# Editing a minibinder against a PadR family regulator

The target is a protein from Bacillales that contains the N-terminal domain of a PadR transcription regulator.

Target sequence: MPRNDTIELGELTDSMLYILLALTEARHGYLIMQFVEELTNGRIKIGPASMYTIIKKLVNAQLIDPIDGDGKQKRYVITGQGRALVAEDLKRRQAIVDDARFILDGEGHR

The binder is a helical miniprotein of 79 residues.

Starting sequence: GPMTVAEFFDELMDQAEKHENDPDGLADQYMRSAEALDAYARREGLSADTPILDILGLEEGEADSFDELFEIFFREFVQ

In silico complex, binder last:
């Protein structure tokens, strides 16, 4: 049976990755969803329930911190641990790209 | 100034979290309201700064508190 908790396995889903990237600057919840949709030109759309679930997982894993500041709007910001995990995930994704290019470029386009 | 779409959305999400262990069903109502607001704002192309009163068709003073705005929004957009 497939598992849906990729943080437990040390991997980030696309939505988790984009939320972490959005939180390299402190943002409140609505602006996270807006930022990701705009950044990706609509390719990634994160809904409220998904964002709620992901934010809870990321806080619990200490990859982001909540910021209580102004009494009404809670903001979040990526931690050092979160930045490290993003860097590892980007390495993994780049390796996949490199492998694919090696196979596809080496098979018959030389 | 008047509460915006983004501020109302974030308060709905905060309230959903605060009530998640309560047996009264409010957390679900807050989350369903956040989903409805998100869907509506995307469909209508609303900015984050749009006053929530504009969406509800209300003037300043007709509903001032979050609780009043939520009650009207839930009735009009969710139920």
């Amino acid at each position: 049976m497939p598992r849906n908790d990729t943080i437990e396995l040390g991997e980030l889903t696309d939505s988790m990755l984009y939320i972490l990237l959005a939180l390299t600057e402190a943002r409140h919840g609505y602006l996270i969803m807006q930022f990701v949709e705009e950044l990706t030109n609509g390719r990634i759309k994160i809904g409220p329930a998904s964002m709620y679930t992901i934010i809870k997982k990321l806080v619990n894993a200490q990859l982001i911190d909540p910021i209580d500041g102004d009494g009404k709007q809670k903001r979040y910001v990526i931690t050092g641990q979160g930045r490290a995990l993003v860097a590892e995930d980007l390495k993994r994704r780049q390796a996949i790209v490199d492998d694919a290019r090696f196979i596809l470029d080496g098979e018959g386009h030389r | 100034g008047p509460m915006t779409v983004a501020e109302f959305f974030d308060e709905l999400m905060d309230q959903a979290e605060k009530h998640e262990n309560d047996p009264d069903g409010l957390a679900d109502q807050y989350m369903r309201s956040a989903e409805a607001l998100d869907a509506y704002a995307r469909r209508e192309g609303l900015s984050a700064d749009t006053p929530i009163l504009d969406i509800l068709g209300l003037e300043e003073g007709e509903a001032d508190s979050f609780d009043e705005l939520f009650e009207i929004f839930f009735r009009e957009f969710v139920q």

The site spans two helical stretches of the target, one presenting Tyr30 and Met33, the other Pro48, Ala49, Met51 and Tyr52. Around these largely nonpolar side chains lie the target's His28, Glu37, Lys56 and Lys74. Every structure and outcome here is computed, and no binding has been measured.

Each mutant is made from the working design, the best so far, and is compared with it. An edit is kept only if it improves predicted binding.

## Ala48 to Pro

I need a binder at least as good as the starting design. Does Ala48 to Pro clear that bar?

Yes, it roughly matches it in the prediction. This binder loop residue rests against target Tyr30, and proline extends the contact to target Leu31 and Gln34. Touching more residues brings no evident gain, so alanine stays.

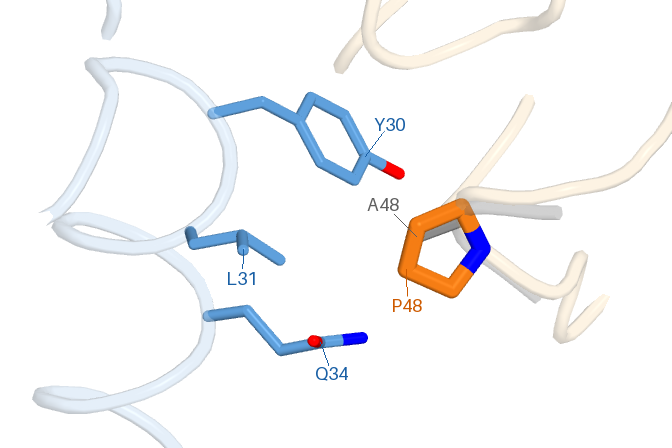
Ala48 to Pro beside target Tyr30, Leu31 and Gln34, with the old side chain gray, the new one orange and the target's residues blue. The close-ups each come from a single predicted structure, whose polar contacts are dashed; the text goes by what most predictions agree on, which may be fewer bonds.

## Asp10 to Phe

Does Asp10 to Phe make this a weaker binder?

Yes, a far weaker one is predicted. From the binder's first helix, Asp10 hydrogen bonds to target His28 and to the backbone of target Tyr30. Phenylalanine is bulky and its ring can make neither bond, a likely cause, though the mutant cannot be placed reliably on the target.

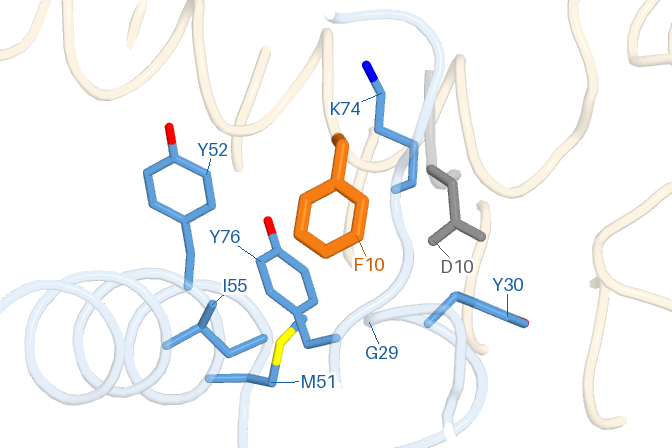
Asp10 to Phe, with target residues including Gly29, Tyr30, Met51 and Tyr52.

## Phe9 to His

Following Phe9 to His, how does the binder compare with the working design?

It is predicted to bind worse. Phe9, in the binder's first helix, bridges both stretches of the site by touching target Tyr30, Met33, Pro48 and Met51. Histidine keeps only Tyr30 and Met33, and new contacts between binder Asp10 and target Gly29 do not compensate. The smaller, more polar ring seems a poor match for this nonpolar patch.

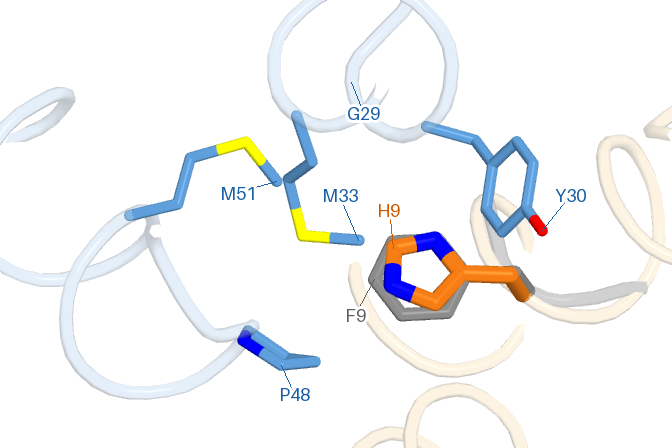
Phe9 to His among target Gly29, Tyr30, Met33, Pro48 and Met51.

## Glu20 to Gln

In what direction, if any, would Glu20 to Gln move binding?

Downward, by the prediction. Glu20, in a binder loop, hydrogen bonds to target Tyr52 and forms a salt bridge with target Lys56. Glutamine has nearly the same shape and keeps the hydrogen bond but loses the salt bridge, which points to the negative charge as the useful feature.

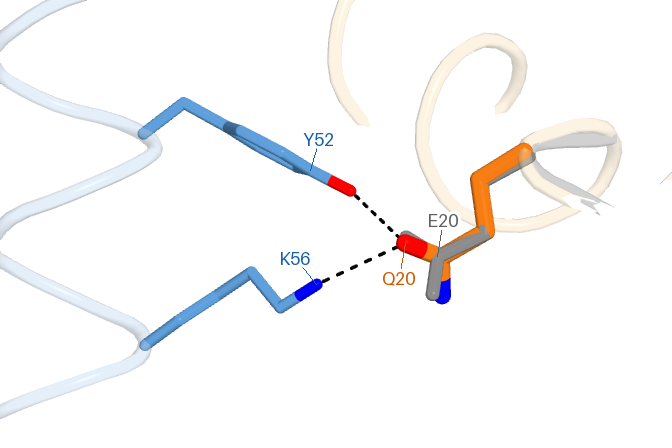
Glu20 to Gln near target Tyr52 and Lys56.

## Glu35 to His

With Glu35 to His, is binding tightened or loosened?

Loosened, as modelled. Glu35, in the binder's second helix, lies against target Pro48 and hydrogen bonds to the backbone of target Ala49. Histidine keeps only the packing. The disturbance appears to spread along the helix: binder Asp38 leaves Pro48, while binder Arg42 loses its bond to the backbone of target Ile46 and comes near another positive charge, target Lys45.

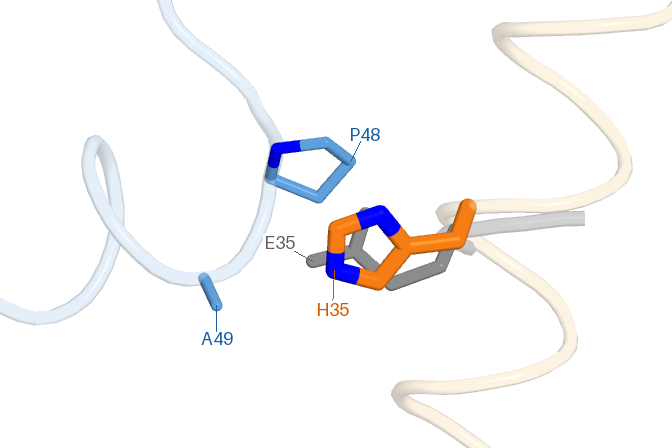
Glu35 to His beside target Pro48 and Ala49.

## Ala6 to Ile

Is the Ala6 to Ile mutant at least as good as the working design?

No, its predicted binding falls short. Ala6, in the binder's first helix, sits against target Tyr30. A larger, branched side chain may not fit so close to that ring, but the mutant's position is too uncertain to confirm crowding.

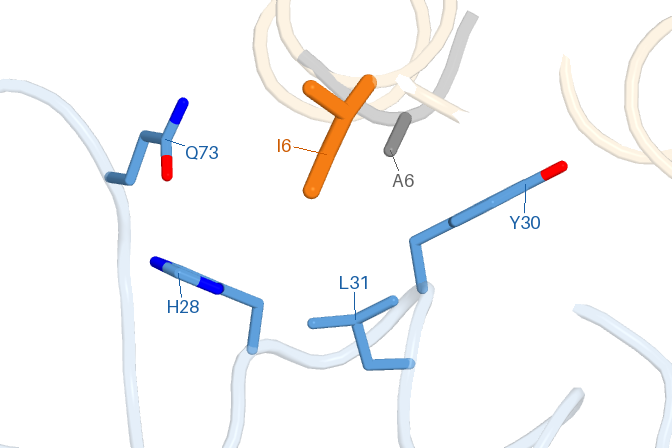
Ala6 to Ile with target His28, Tyr30, Leu31 and Gln73.

## Ala34 to Glu

Might Ala34 to Glu weaken the binder?

Yes, and the predicted loss is large. Ala34, in the binder's second helix, only grazes target Pro48, and with glutamate no dependable arrangement of the complex emerges. Plausibly, a long charged side chain is being forced against a nonpolar surface. A light contact need not mean spare room.

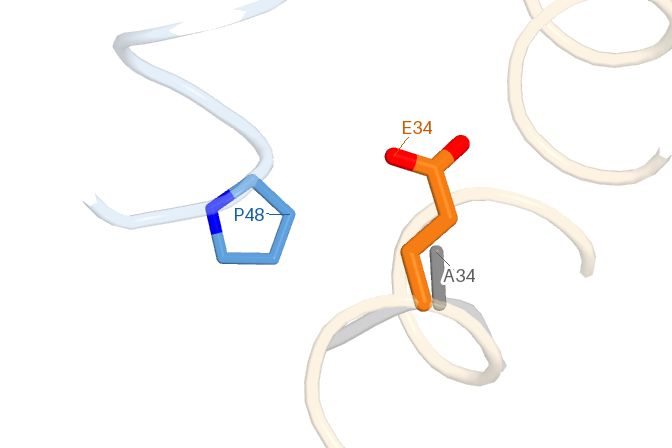
Ala34 to Glu next to target Pro48.

## Asp10 to Thr

After Asp10 to Thr, how does binding compare with that of the working design?

It is computed to be far worse. The binder's placement becomes uncertain, so the fate of the bonds to target His28 and the Tyr30 backbone cannot be read. Since small, polar threonine fares badly as phenylalanine does, bulk alone is an unlikely explanation. The position appears to need aspartate's charge and geometry.

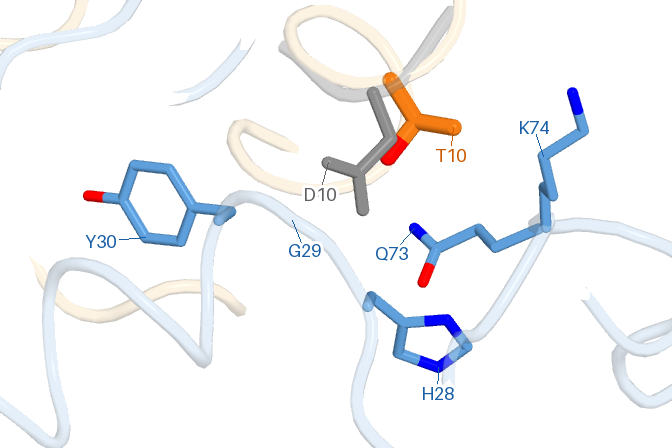
Asp10 to Thr with target His28, Gly29, Tyr30, Gln73 and Lys74.

## Ala48 to Glu

Which way, if any, does Ala48 to Glu move binding?

Predicted binding stays about where it is. Glutamate touches target Tyr30 as alanine does, and the backbone of binder Ala6 gains a hydrogen bond to target Gln73 without evident benefit. This loop position seems tolerant, accepting both proline and glutamate, and the working design keeps alanine.

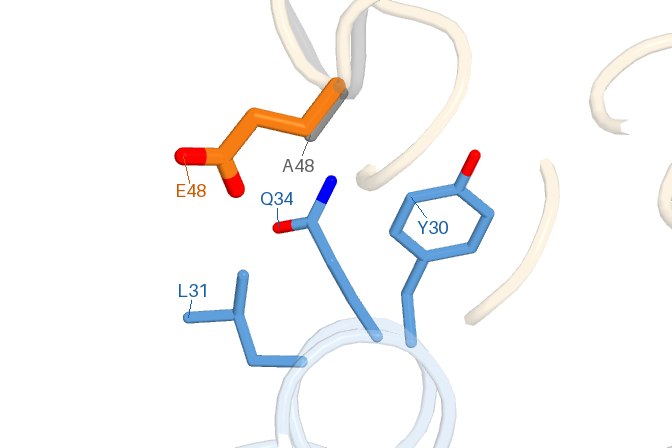
Ala48 to Glu near target Tyr30, Leu31 and Gln34.

## Glu35 to Leu

Does Glu35 to Leu tighten or loosen binding?

It loosens predicted binding greatly. Leucine could in principle cover target Pro48, but its side chain cannot bond to the backbone of target Ala49. The modelled complex is too doubtful for its contacts to be read. Together with histidine, the result suggests that packing alone does not replace glutamate here.

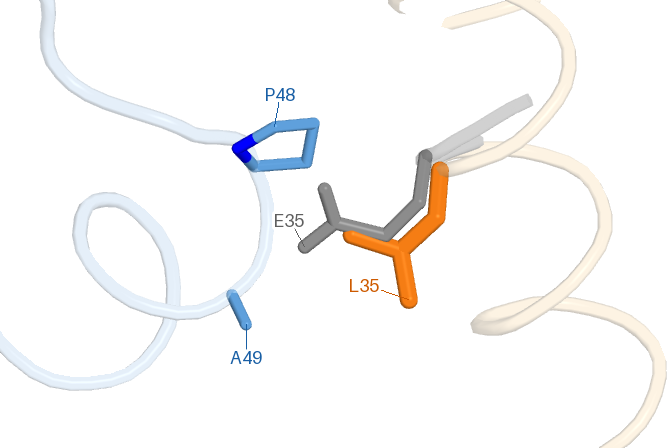
Glu35 to Leu beside target Pro48 and Ala49.

## Met31 to Phe

The working design sets the bar. Does Met31 to Phe clear it?

No, it is predicted to fall short. Met31, in the binder's second helix, fits against target Pro48, Ala49 and Tyr52. Flexible methionine may follow this surface better than a rigid ring can, although the mutant yields no trustworthy placement to check that against.

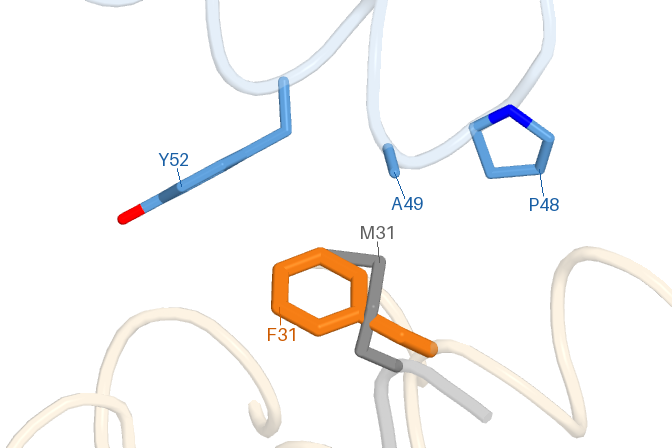
Met31 to Phe with target Pro48, Ala49 and Tyr52.

## Ala41 to Met

Would Ala41 to Met make a weaker binder?

Yes, weaker in the prediction. Ala41, in the binder's second helix, just brushes target Tyr30, and the longer methionine does no more. Binder Ala6 and Glu7 gain contacts with target Gln73, but binder Val5 comes away from Tyr30. The added bulk may shift the interface without adding useful packing of its own.

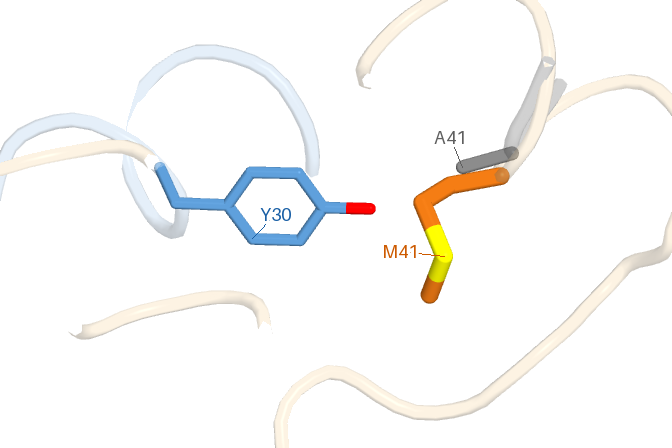
Ala41 to Met near target Tyr30.

## Asp38 to Tyr

Following Asp38 to Tyr, how does the binder compare with the working design, still the starting sequence?

It is predicted to bind better, and the edit is kept. Asp38, in the binder's second helix, touches only target Pro48. Tyrosine instead lies against target Tyr30, Met33 and Gln34, and hydrogen bonds to target Glu37 and the backbones of Met33 and Gln34. A ring tipped with a hydroxyl seems well suited to this border between nonpolar and polar surface.

Elsewhere, binder Arg42 trades its bond to the backbone of target Ile46 for a salt bridge with target Glu38. Binder Ala6 and Glu7 engage target Gln73, but they also do so with Ala41 to Met, so those contacts alone are unlikely to explain the gain.

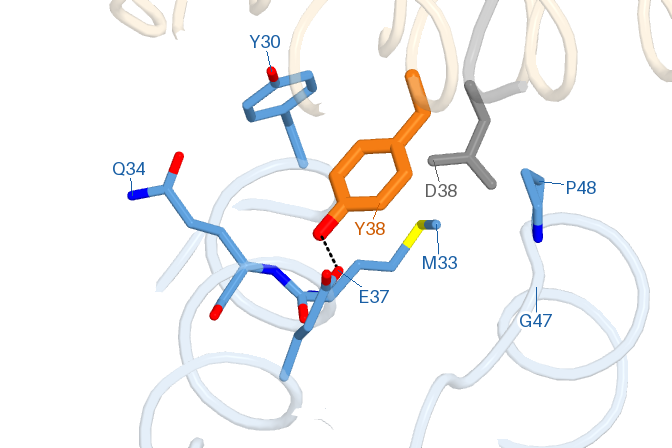
Asp38 to Tyr among target Tyr30, Met33, Gln34, Glu37, Gly47 and Pro48.

## Ala16 to Val

In what direction, if any, would Ala16 to Val move binding?

Upward, as computed, so valine joins Tyr38 in the working design. Ala16, in the binder's first helix, makes no lasting contact with the target, whereas valine reaches target Tyr52. It probably extends the nonpolar cover that binder Met13 and Met31 give that ring. The gain comes even though binder Tyr38 stops packing against target Gln34.

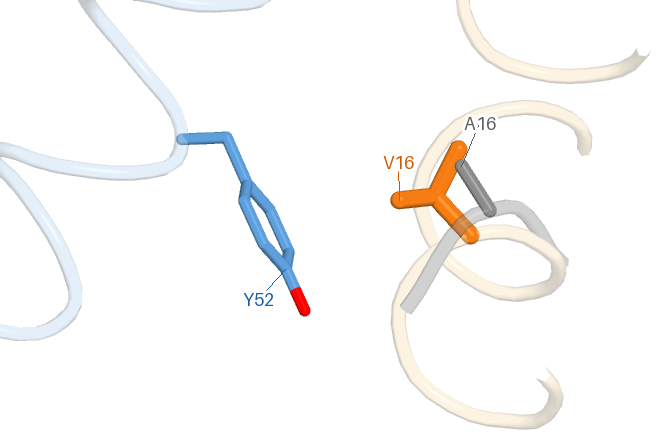
Ala16 to Val beside target Tyr52.

## Phe9 to Met

With Phe9 to Met, is the hold on the target tightened or loosened?

Loosened sharply, by the look of the prediction. Methionine still meets target Tyr30, Met33 and Pro48 but misses Met51. Histidine also misses it, suggesting that the full phenyl ring is needed to fill this patch.

Other contacts shift too. Binder Glu17 leaves target Tyr52, binder Tyr38 loses its bond to target Gln34, and binder Arg42 loses its salt bridge with target Glu38. Contacts gained by binder Glu35 with target Ala49, and by binder Tyr38 with target Pro48, do not make up the difference.

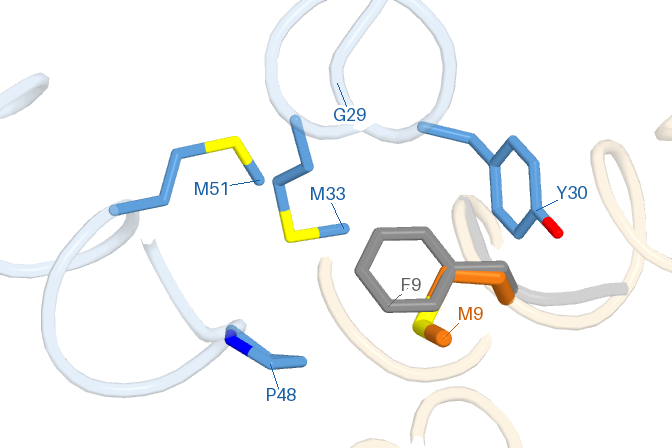
Phe9 to Met among target Gly29, Tyr30, Met33, Pro48 and Met51.

## Glu76 to Gln

I need a binder no worse than the working design. Does Glu76 to Gln qualify?

Yes, it surpasses it in predicted binding, and the edit is carried forward. The position lies in the binder's fourth helix, where neither residue makes steady contact with the target. The edit removes a negative charge from a very acidic binder, but the contacts do not explain the gain.

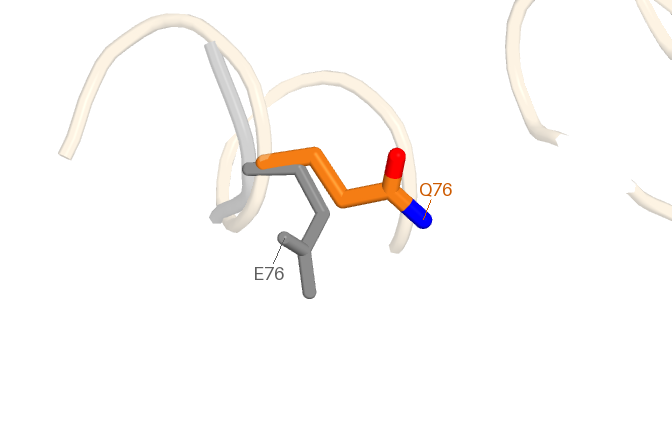
Glu76 to Gln, with no target residue close enough to be drawn.

## Met31 to Val

Does Met31 to Val leave the binder weaker?

Yes, it is expected to be weaker. Where methionine contacts target Pro48, Ala49 and Tyr52, valine only skims Ala49. New packing of binder Tyr38 against target Gln34, and of binder Arg42 against target Glu38, does not offset the loss. With phenylalanine also disfavored, the position seems to need both reach and flexibility.

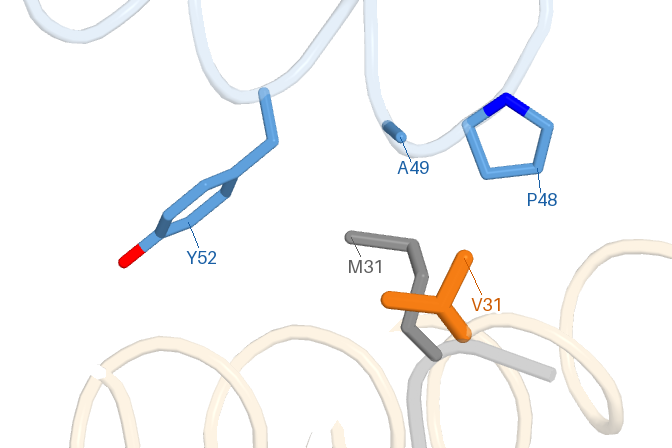
Met31 to Val with target Pro48, Ala49 and Tyr52.

## The resulting design

The best design carries Asp38 to Tyr, Ala16 to Val and Glu76 to Gln. It is predicted to bind far better than the start, and its interface is modelled with confidence.

Final sequence: GPMTVAEFFDELMDQVEKHENDPDGLADQYMRSAEALYAYARREGLSADTPILDILGLEEGEADSFDELFEIFFRQFVQ

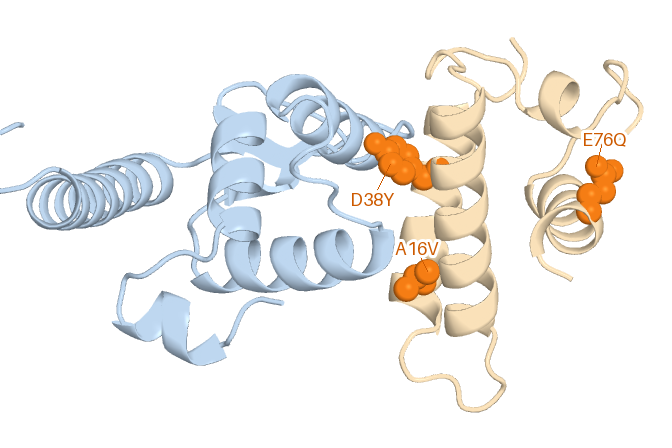
The whole final complex, with the target pale blue, the binder pale orange and the side chains that differ from the start as orange spheres.

## What this target wants from a binder

The predictions favor a closely fitted nonpolar center. On the binder, that means a phenyl ring at position 9 spanning target Tyr30, Met33, Pro48 and Met51, a long, flexible methionine at 31, and valine at 16 against target Tyr52. Tyrosine at 38 combines packing with hydrogen bonds to the target helix bearing Met33 and Glu37.

Around that center, they favor specific acidic residues on the binder: Asp10 for target His28 and the Tyr30 backbone, and Glu20 for target Lys56. Binder Glu35 is preferred to histidine or leucine, although its bond to target Ala49 is absent from the final model. Away from the interface, binder Gln76 is favored for reasons that remain unclear.

The predictions argue against replacing those acidic residues, exchanging binder Phe9 or Met31 for side chains that merely look similar, or assuming that binder Ala6, Ala34 and Ala41 have room for larger ones. Binder position 48 tolerates proline or glutamate but gains nothing evident from either.